# Shaping a nanobody for a DUF5348 protein

The target is a DUF5348 domain-containing protein from Paenibacillaceae: MIGQWNKMTYDRDAACWVVQLVGGVYGLHCGEFMEIRVGDRGIPCRLELDRDWYVVMREACFYLRKKDYYQVKI

The starting nanobody, numbered sequentially rather than by an antibody scheme: QVQLVEYGGGSVQAGGYLRLSCVASGSISSIIATGWYRQAPGKERELVASIESGGKTYYADSVKGRFTISRDNAKNTVYLQMNSLKPEDTAVYYCAALVDSDDGGVYWGQGTQVTVSS

The predicted pose of the binder on its target:
Amino acid sequence: MIGQWNKMTYDRDAACWVVQLVGGVYGLHCGEFMEIRVGDRGIPCRLELDRDWYVVMREACFYLRKKDYYQVKI
Amino acid sequence: QVQLVEYGGGSVQAGGYLRLSCVASGSISSIIATGWYRQAPGKERELVASIESGGKTYYADSVKGRFTISRDNAKNTVYLQMNSLKPEDTAVYYCAALVDSDDGGVYWGQGTQVTVSS
Repeated sequence: MIGQWNKMTYDRDAACWVVQLVGGVYGLHCGEFMEIRVGDRGIPCRLELDRDWYVVMREACFYLRKKDYYQVKI
Repeated sequence: QVQLVEYGGGSVQAGGYLRLSCVASGSISSIIATGWYRQAPGKERELVASIESGGKTYYADSVKGRFTISRDNAKNTVYLQMNSLKPEDTAVYYCAALVDSDDGGVYWGQGTQVTVSS
């Protein structure tokens, strides 16, 4: 288990992504800066919402899948 | 690798204005976005405005039309012009940079207090 990464999941009642932190749950808003884990690397990105949620990084973007969870640093 | 220092915080009356500055140093060519967050007492931190290296801007709904983010590349400085200030804008404002490098991630300044009295 990676101790410095935090779990990001979609909260359907709040209609936003949330991050589990020590001491509480942090709700993410459109435009948030974060680092998202892809494989063994953390990639700096920005959380965006148009029709669906996606992350934007220097050379790519991809849509988030609401049934999945992701590991992030905020 | 990136250091951020905020300037320009202070106390003003409602309806007033302030301009915050965020000066970046270090490996600044790796910065792909810079933004301002704020955190008021008893509230979660929120993104206020950001500017991408390409110039695209984002604003929270609560500040649209009142706040303007801009960048001076010659000074490695990002500004937040805050007009028509309200007591609800009272918060600690943090500069943040999204850095794409080996030691990348999100870098934070120390914060600057903005207090708006009625």

All structures here are computed, and every effect on binding is a judgement from the modelled interface, not a measurement.

## 1. A96Y and D100V

Problem: What do A96Y and D100V do together in the nanobody's CDR3?

Solution: This candidate is predicted to bind far more weakly than the start, which stays the running best. Originally A96 rests against target F33, and D100 forms a salt bridge with target R58. Tyrosine may crowd F33 and valine cannot pair with arginine, but no reliable pose emerges and either substitution could be responsible.

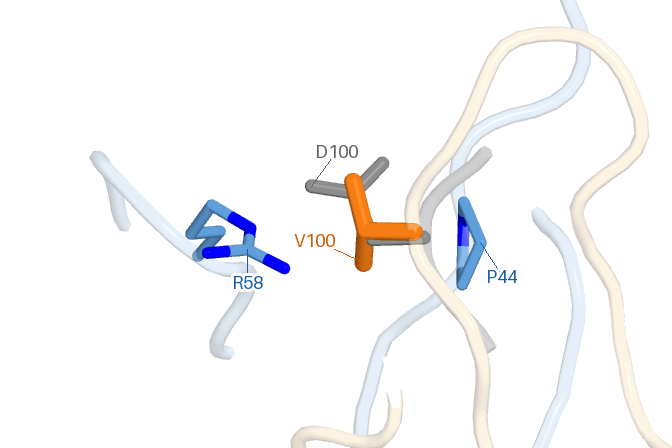
D100V overlaid on the earlier pose near target P44 and R58, with the old side chain gray, the new one orange and target residues blue. Each close-up shows one of several predicted models, with close polar atoms joined by dashes; some don't hold up in repeat predictions, and the text doesn't count them.

## 2. S29G, L98N and G104D

Problem: How does CDR1's S29G fare alongside CDR3's L98N and G104D?

Solution: Predicted binding is much weaker, with no dependable pose. S29 only grazes target R58, and G104 target E35, whereas L98 nestles against target F33, P44 and C45. A polar side chain on that nonpolar patch is one suspect, and a new acid near E35 is another.

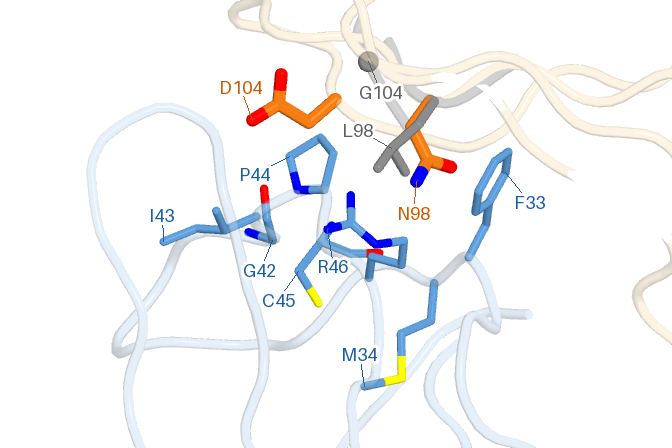
L98N and G104D overlaid on the earlier pose, near target F33, P44 and C45.

## 3. V106I

Problem: Does one extra carbon in CDR3, through V106I, matter?

Solution: The candidate is predicted to bind more tightly and becomes the running best. Isoleucine keeps valine's contacts with target F33 and M34 and also reaches I74, probably filling out a hydrophobic surface.

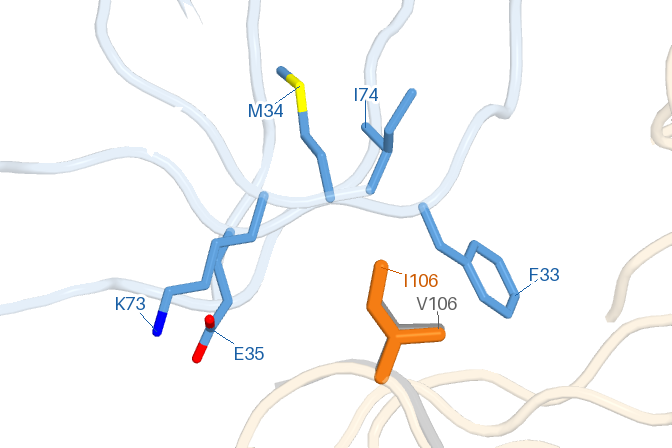
V106I beside target F33, M34 and I74.

## 4. I32T

Problem: What happens with I32T in CDR1?

Solution: Modelled binding weakens, so isoleucine stays. It leans on target R58, while threonine makes no lasting contact. The shorter, more polar side chain seems unable to supply that packing.

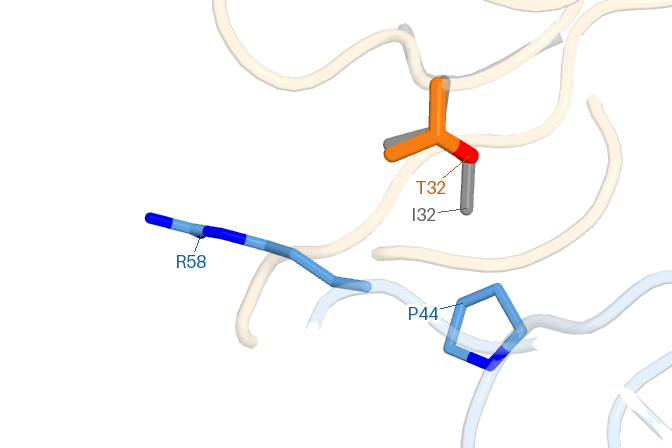
I32T near target P44 and R58.

## 5. I32L, D100E and G105D

Problem: What follows from I32L in CDR1 with D100E and G105D in CDR3?

Solution: The nanobody is expected to bind far more weakly, and its placement becomes uncertain. I32 and D100 both engage target R58, and their replacements preserve chemistry but alter shape. G105D puts an acid where glycine skims target E35 and P44. These effects cannot be separated.

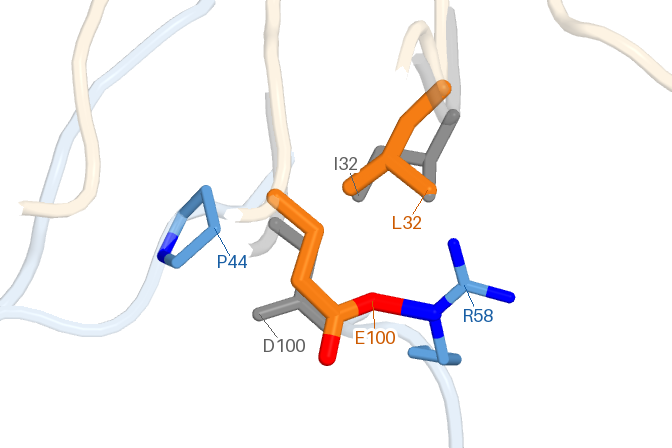
D100E and I32L with target P44 and R58.

## 6. S30N

Problem: How does CDR1 take S30N?

Solution: Predicted binding is essentially unchanged, and the substitution is set aside. Serine brushes target R58, whereas N30 makes a backbone hydrogen bond to it. An extra modelled bond need not bring a gain.

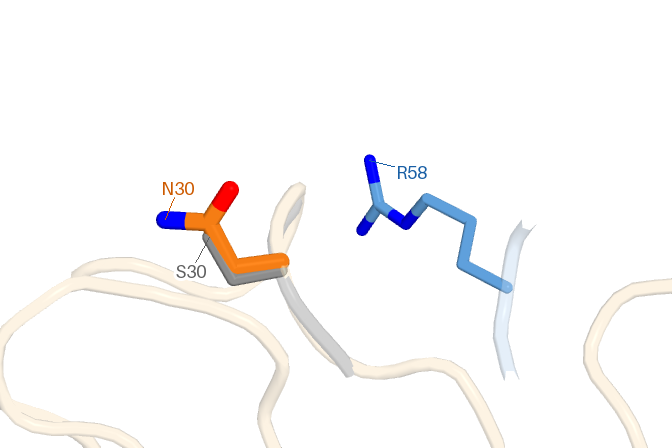
S30N beside target R58.

## 7. Y58E and L98Y

Problem: What comes of pairing CDR2's Y58E with CDR3's L98Y?

Solution: The pair is predicted to bind much more weakly and yields no convincing pose. Binder Y58 lies against target C30 and G31 and hydrogen-bonds to the C30 backbone. Glutamate may be unwelcome there, or tyrosine may be too bulky for L98's place on target F33, P44 and C45.

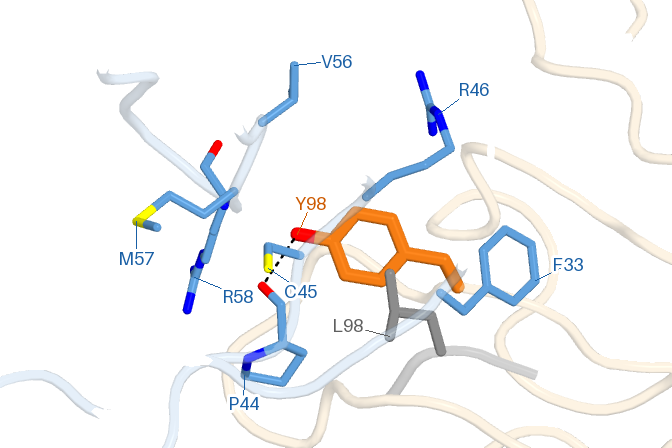
L98Y among target F33, P44, C45 and R46.

## 8. S29D

Problem: Does a negative charge in CDR1, from S29D, change anything?

Solution: Computed binding holds about level, and serine stays. Both side chains only graze target R58, so the acid is probably too peripheral to form a useful salt bridge.

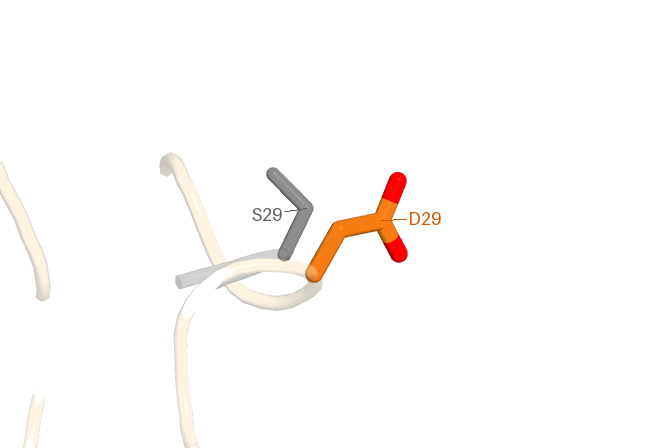
S29D, with no target residue close enough to draw.

## 9. S50N

Problem: What does S50N do in CDR2?

Solution: The candidate is predicted to bind about as tightly as the running best and is not kept. Asparagine retains serine's contact with target F33 and adds a hydrogen bond to the target's G31 backbone. Shedding water from the amide may offset that bond.

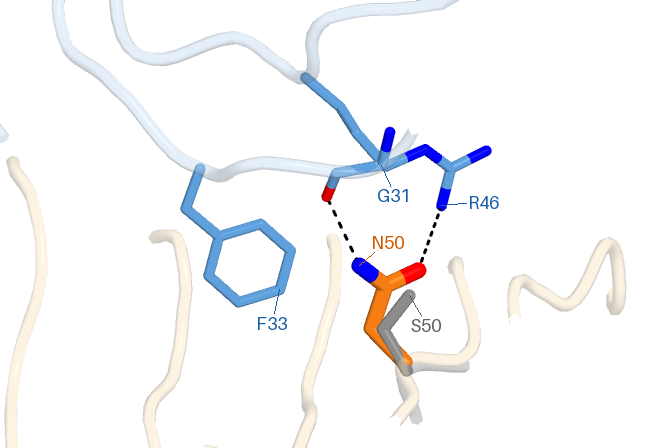
S50N with target G31, F33 and R46.

## 10. L98R

Problem: How does L98R fare in CDR3?

Solution: Far weaker binding is predicted, without a trustworthy pose. This time the loss belongs to position 98 alone. Leucine's site on target F33, P44 and C45 probably suits a compact hydrocarbon much better than a long, charged side chain.

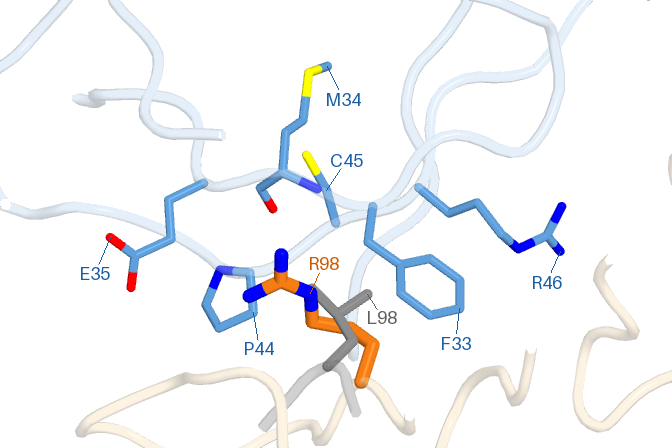
L98R among target F33, P44, C45 and R46.

## 11. S30N, Y58N and G104A

Problem: What happens when S30N, Y58N and G104A change all three CDRs at once?

Solution: This candidate is predicted to bind more tightly, and all three substitutions join the running best. Binder N58 trades tyrosine's contacts with target C30 and G31 for a hydrogen bond to target E48. A104 settles against target P44, where glycine only skimmed E35. N30 merely brushes target R58 and was neutral alone, so the other two are likelier contributors, though neither is isolated.

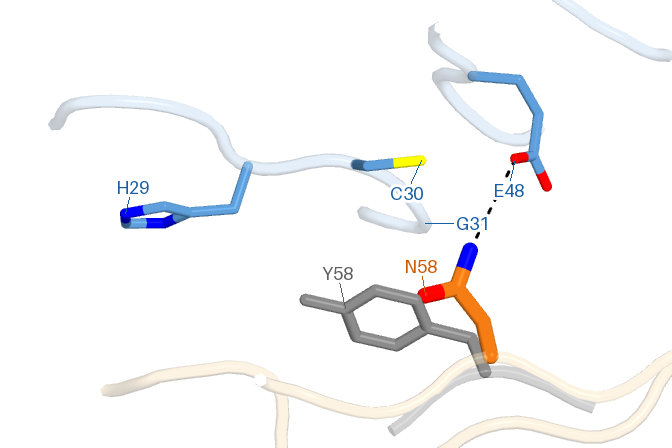
Y58N near target C30, G31 and E48.

## 12. E52D and S101G

Problem: What results from shortening two side chains, with E52D in CDR2 and S101G in CDR3?

Solution: Modelled binding tightens, making this the running best. D52 gives up glutamate's packing against target R46 but keeps the salt bridge. G101 loses serine's faint touch on target R58, while N30 gains a backbone hydrogen bond to that arginine. A neater charge pair or a more pliable loop could explain the gain.

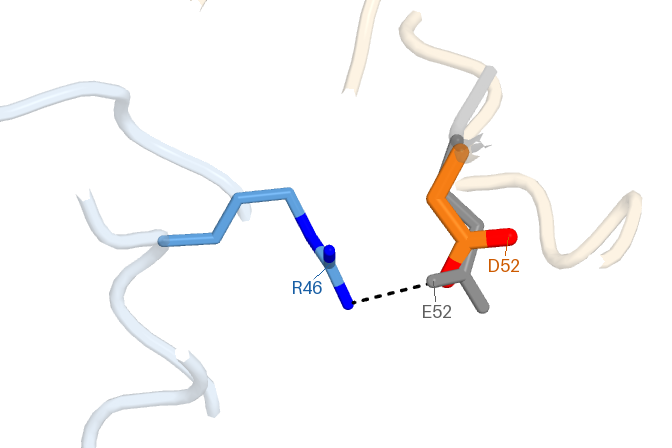
E52D beside target R46.

## 13. I32M, L98I and G105T

Problem: How do CDR1's I32M and CDR3's L98I and G105T work together?

Solution: They are predicted to make the nanobody bind far more weakly. M32 keeps target R58 but exchanges P44 for M57, I98 adds target R46 to leucine's contacts, and T105 hydrogen-bonds to target E35. Meanwhile N30 loses its hydrogen bonds to R58. The new contacts may come with a poorer fit, but they do not explain so large a drop.

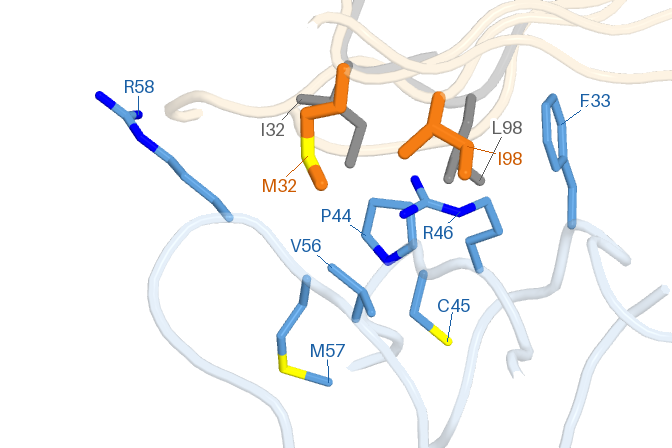
L98I and I32M near target F33, P44, M57 and R58.

## 14. A33V and S50A

Problem: What is the effect of A33V in CDR1 with S50A in CDR2?

Solution: Weaker binding is predicted, and neither is kept. Both positions still contact target F33, and both V33 and binder N58 now reach target R46. However, D52's salt bridge to R46 disappears, as do hydrogen bonds from Y37 to target E32 and N30 to target R58. Valine's bulk may disturb R46, though S50A could also contribute.

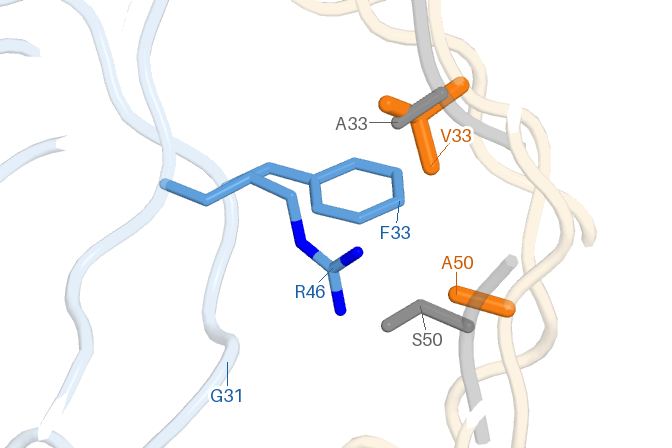
A33V and S50A with target G31, F33 and R46.

## 15. A97L

Problem: What does a larger side chain do in CDR3 with A97L?

Solution: The candidate is expected to bind more weakly, so alanine stays. Either residue hardly meets target F33. Elsewhere, A33 gains contact with target R46, and N30 swaps its backbone hydrogen bond to target R58 for packing. This suggests an indirect effect on loop shape.

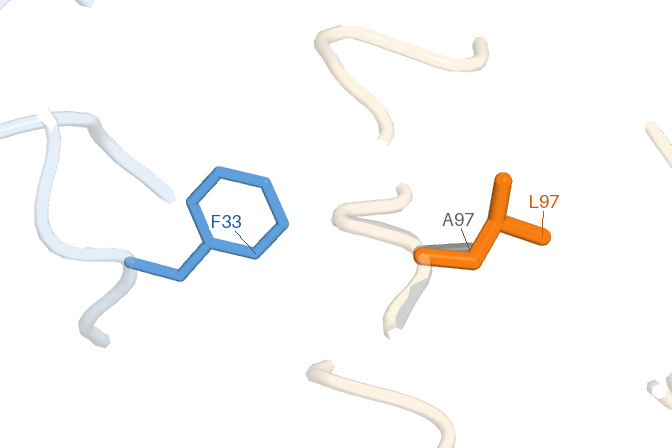
A97L near target F33.

## 16. D52W

Problem: How does CDR2 respond to D52W?

Solution: Predicted binding becomes much weaker. Tryptophan lies against target R46 but cannot form aspartate's salt bridge. I32 also loses target R58, and binder N58 loses its hydrogen bond to target E48. Both the missing charge and the added bulk probably count.

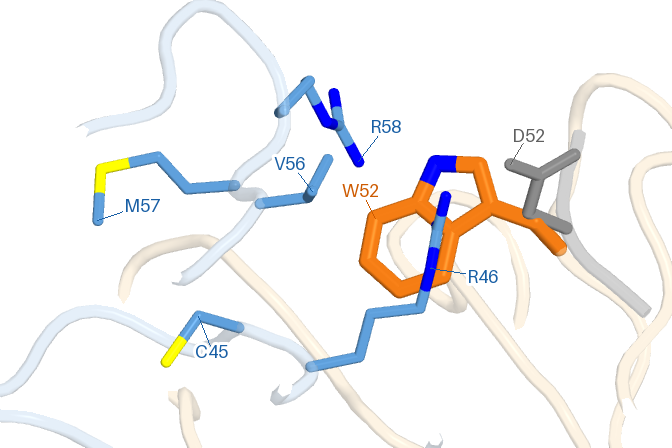
D52W near target R46, M57 and R58.

## 17. G35L, D100E and I106D

Problem: What do CDR1's G35L and CDR3's D100E and I106D produce?

Solution: The candidate is predicted to bind far more weakly and finds no reliable pose. I106D puts a charge where isoleucine meets target F33, M34 and I74, a plausible cause. But G35L also adds bulk near F33, and D100E lengthens the acid paired with target R58.

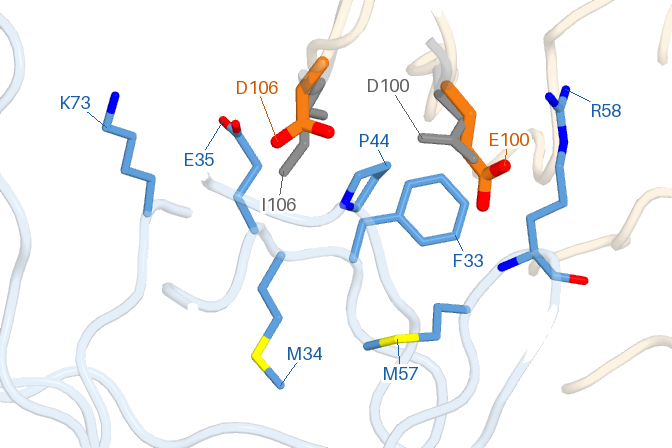
I106D and D100E overlaid on the earlier pose, near target F33, M34, P44 and R58.

## What this target wants

Candidate 12 is the best overall, carrying S30N, E52D, Y58N, S101G, G104A and V106I. It is predicted to bind far more tightly than the start, with moderate confidence in the modelled interface.

Its sequence: QVQLVEYGGGSVQAGGYLRLSCVASGSISNIIATGWYRQAPGKERELVASIDSGGKTNYADSVKGRFTISRDNAKNTVYLQMNSLKPEDTAVYYCAALVDGDDAGIYWGQGTQVTVSS

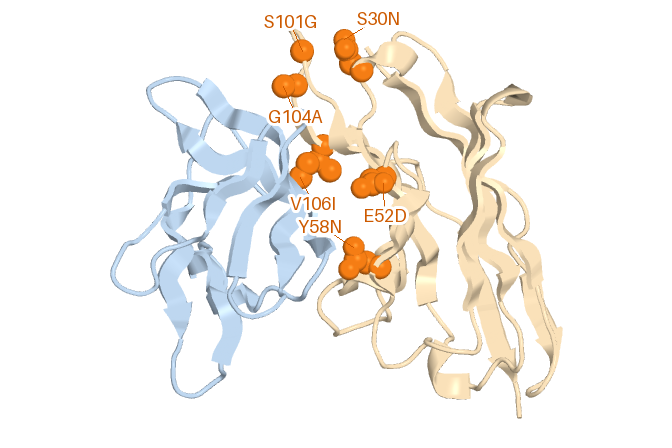
The whole final complex, with the target pale blue, the binder pale orange and the side chains that differ from the start as orange spheres.

The predictions favor a snug, nonpolar centre around target F33. Binder L98 covers F33, P44 and C45, and I106 covers F33, M34 and I74, with the small A33, S50 and A96 alongside. I32 and A104 add packing at target P44.

Around that centre, they favor short acids facing the target's arginines: D52 for R46 and D100 for R58, although position 100 is never varied alone. Polar N30 and N58 hydrogen-bond to target R58 and E48, respectively. The unchanged framework contributes too, with Y37 bonding to target E32 and F33, and R45 to target Y26.

The predictions argue against arginine at binder position 98, threonine at 32, leucine at 97 and tryptophan at 52. Less certainly, since the evidence comes from combined substitutions, they discourage other replacements for L98, extra bulk at 33, 35 or 96, and acids at 104 to 106.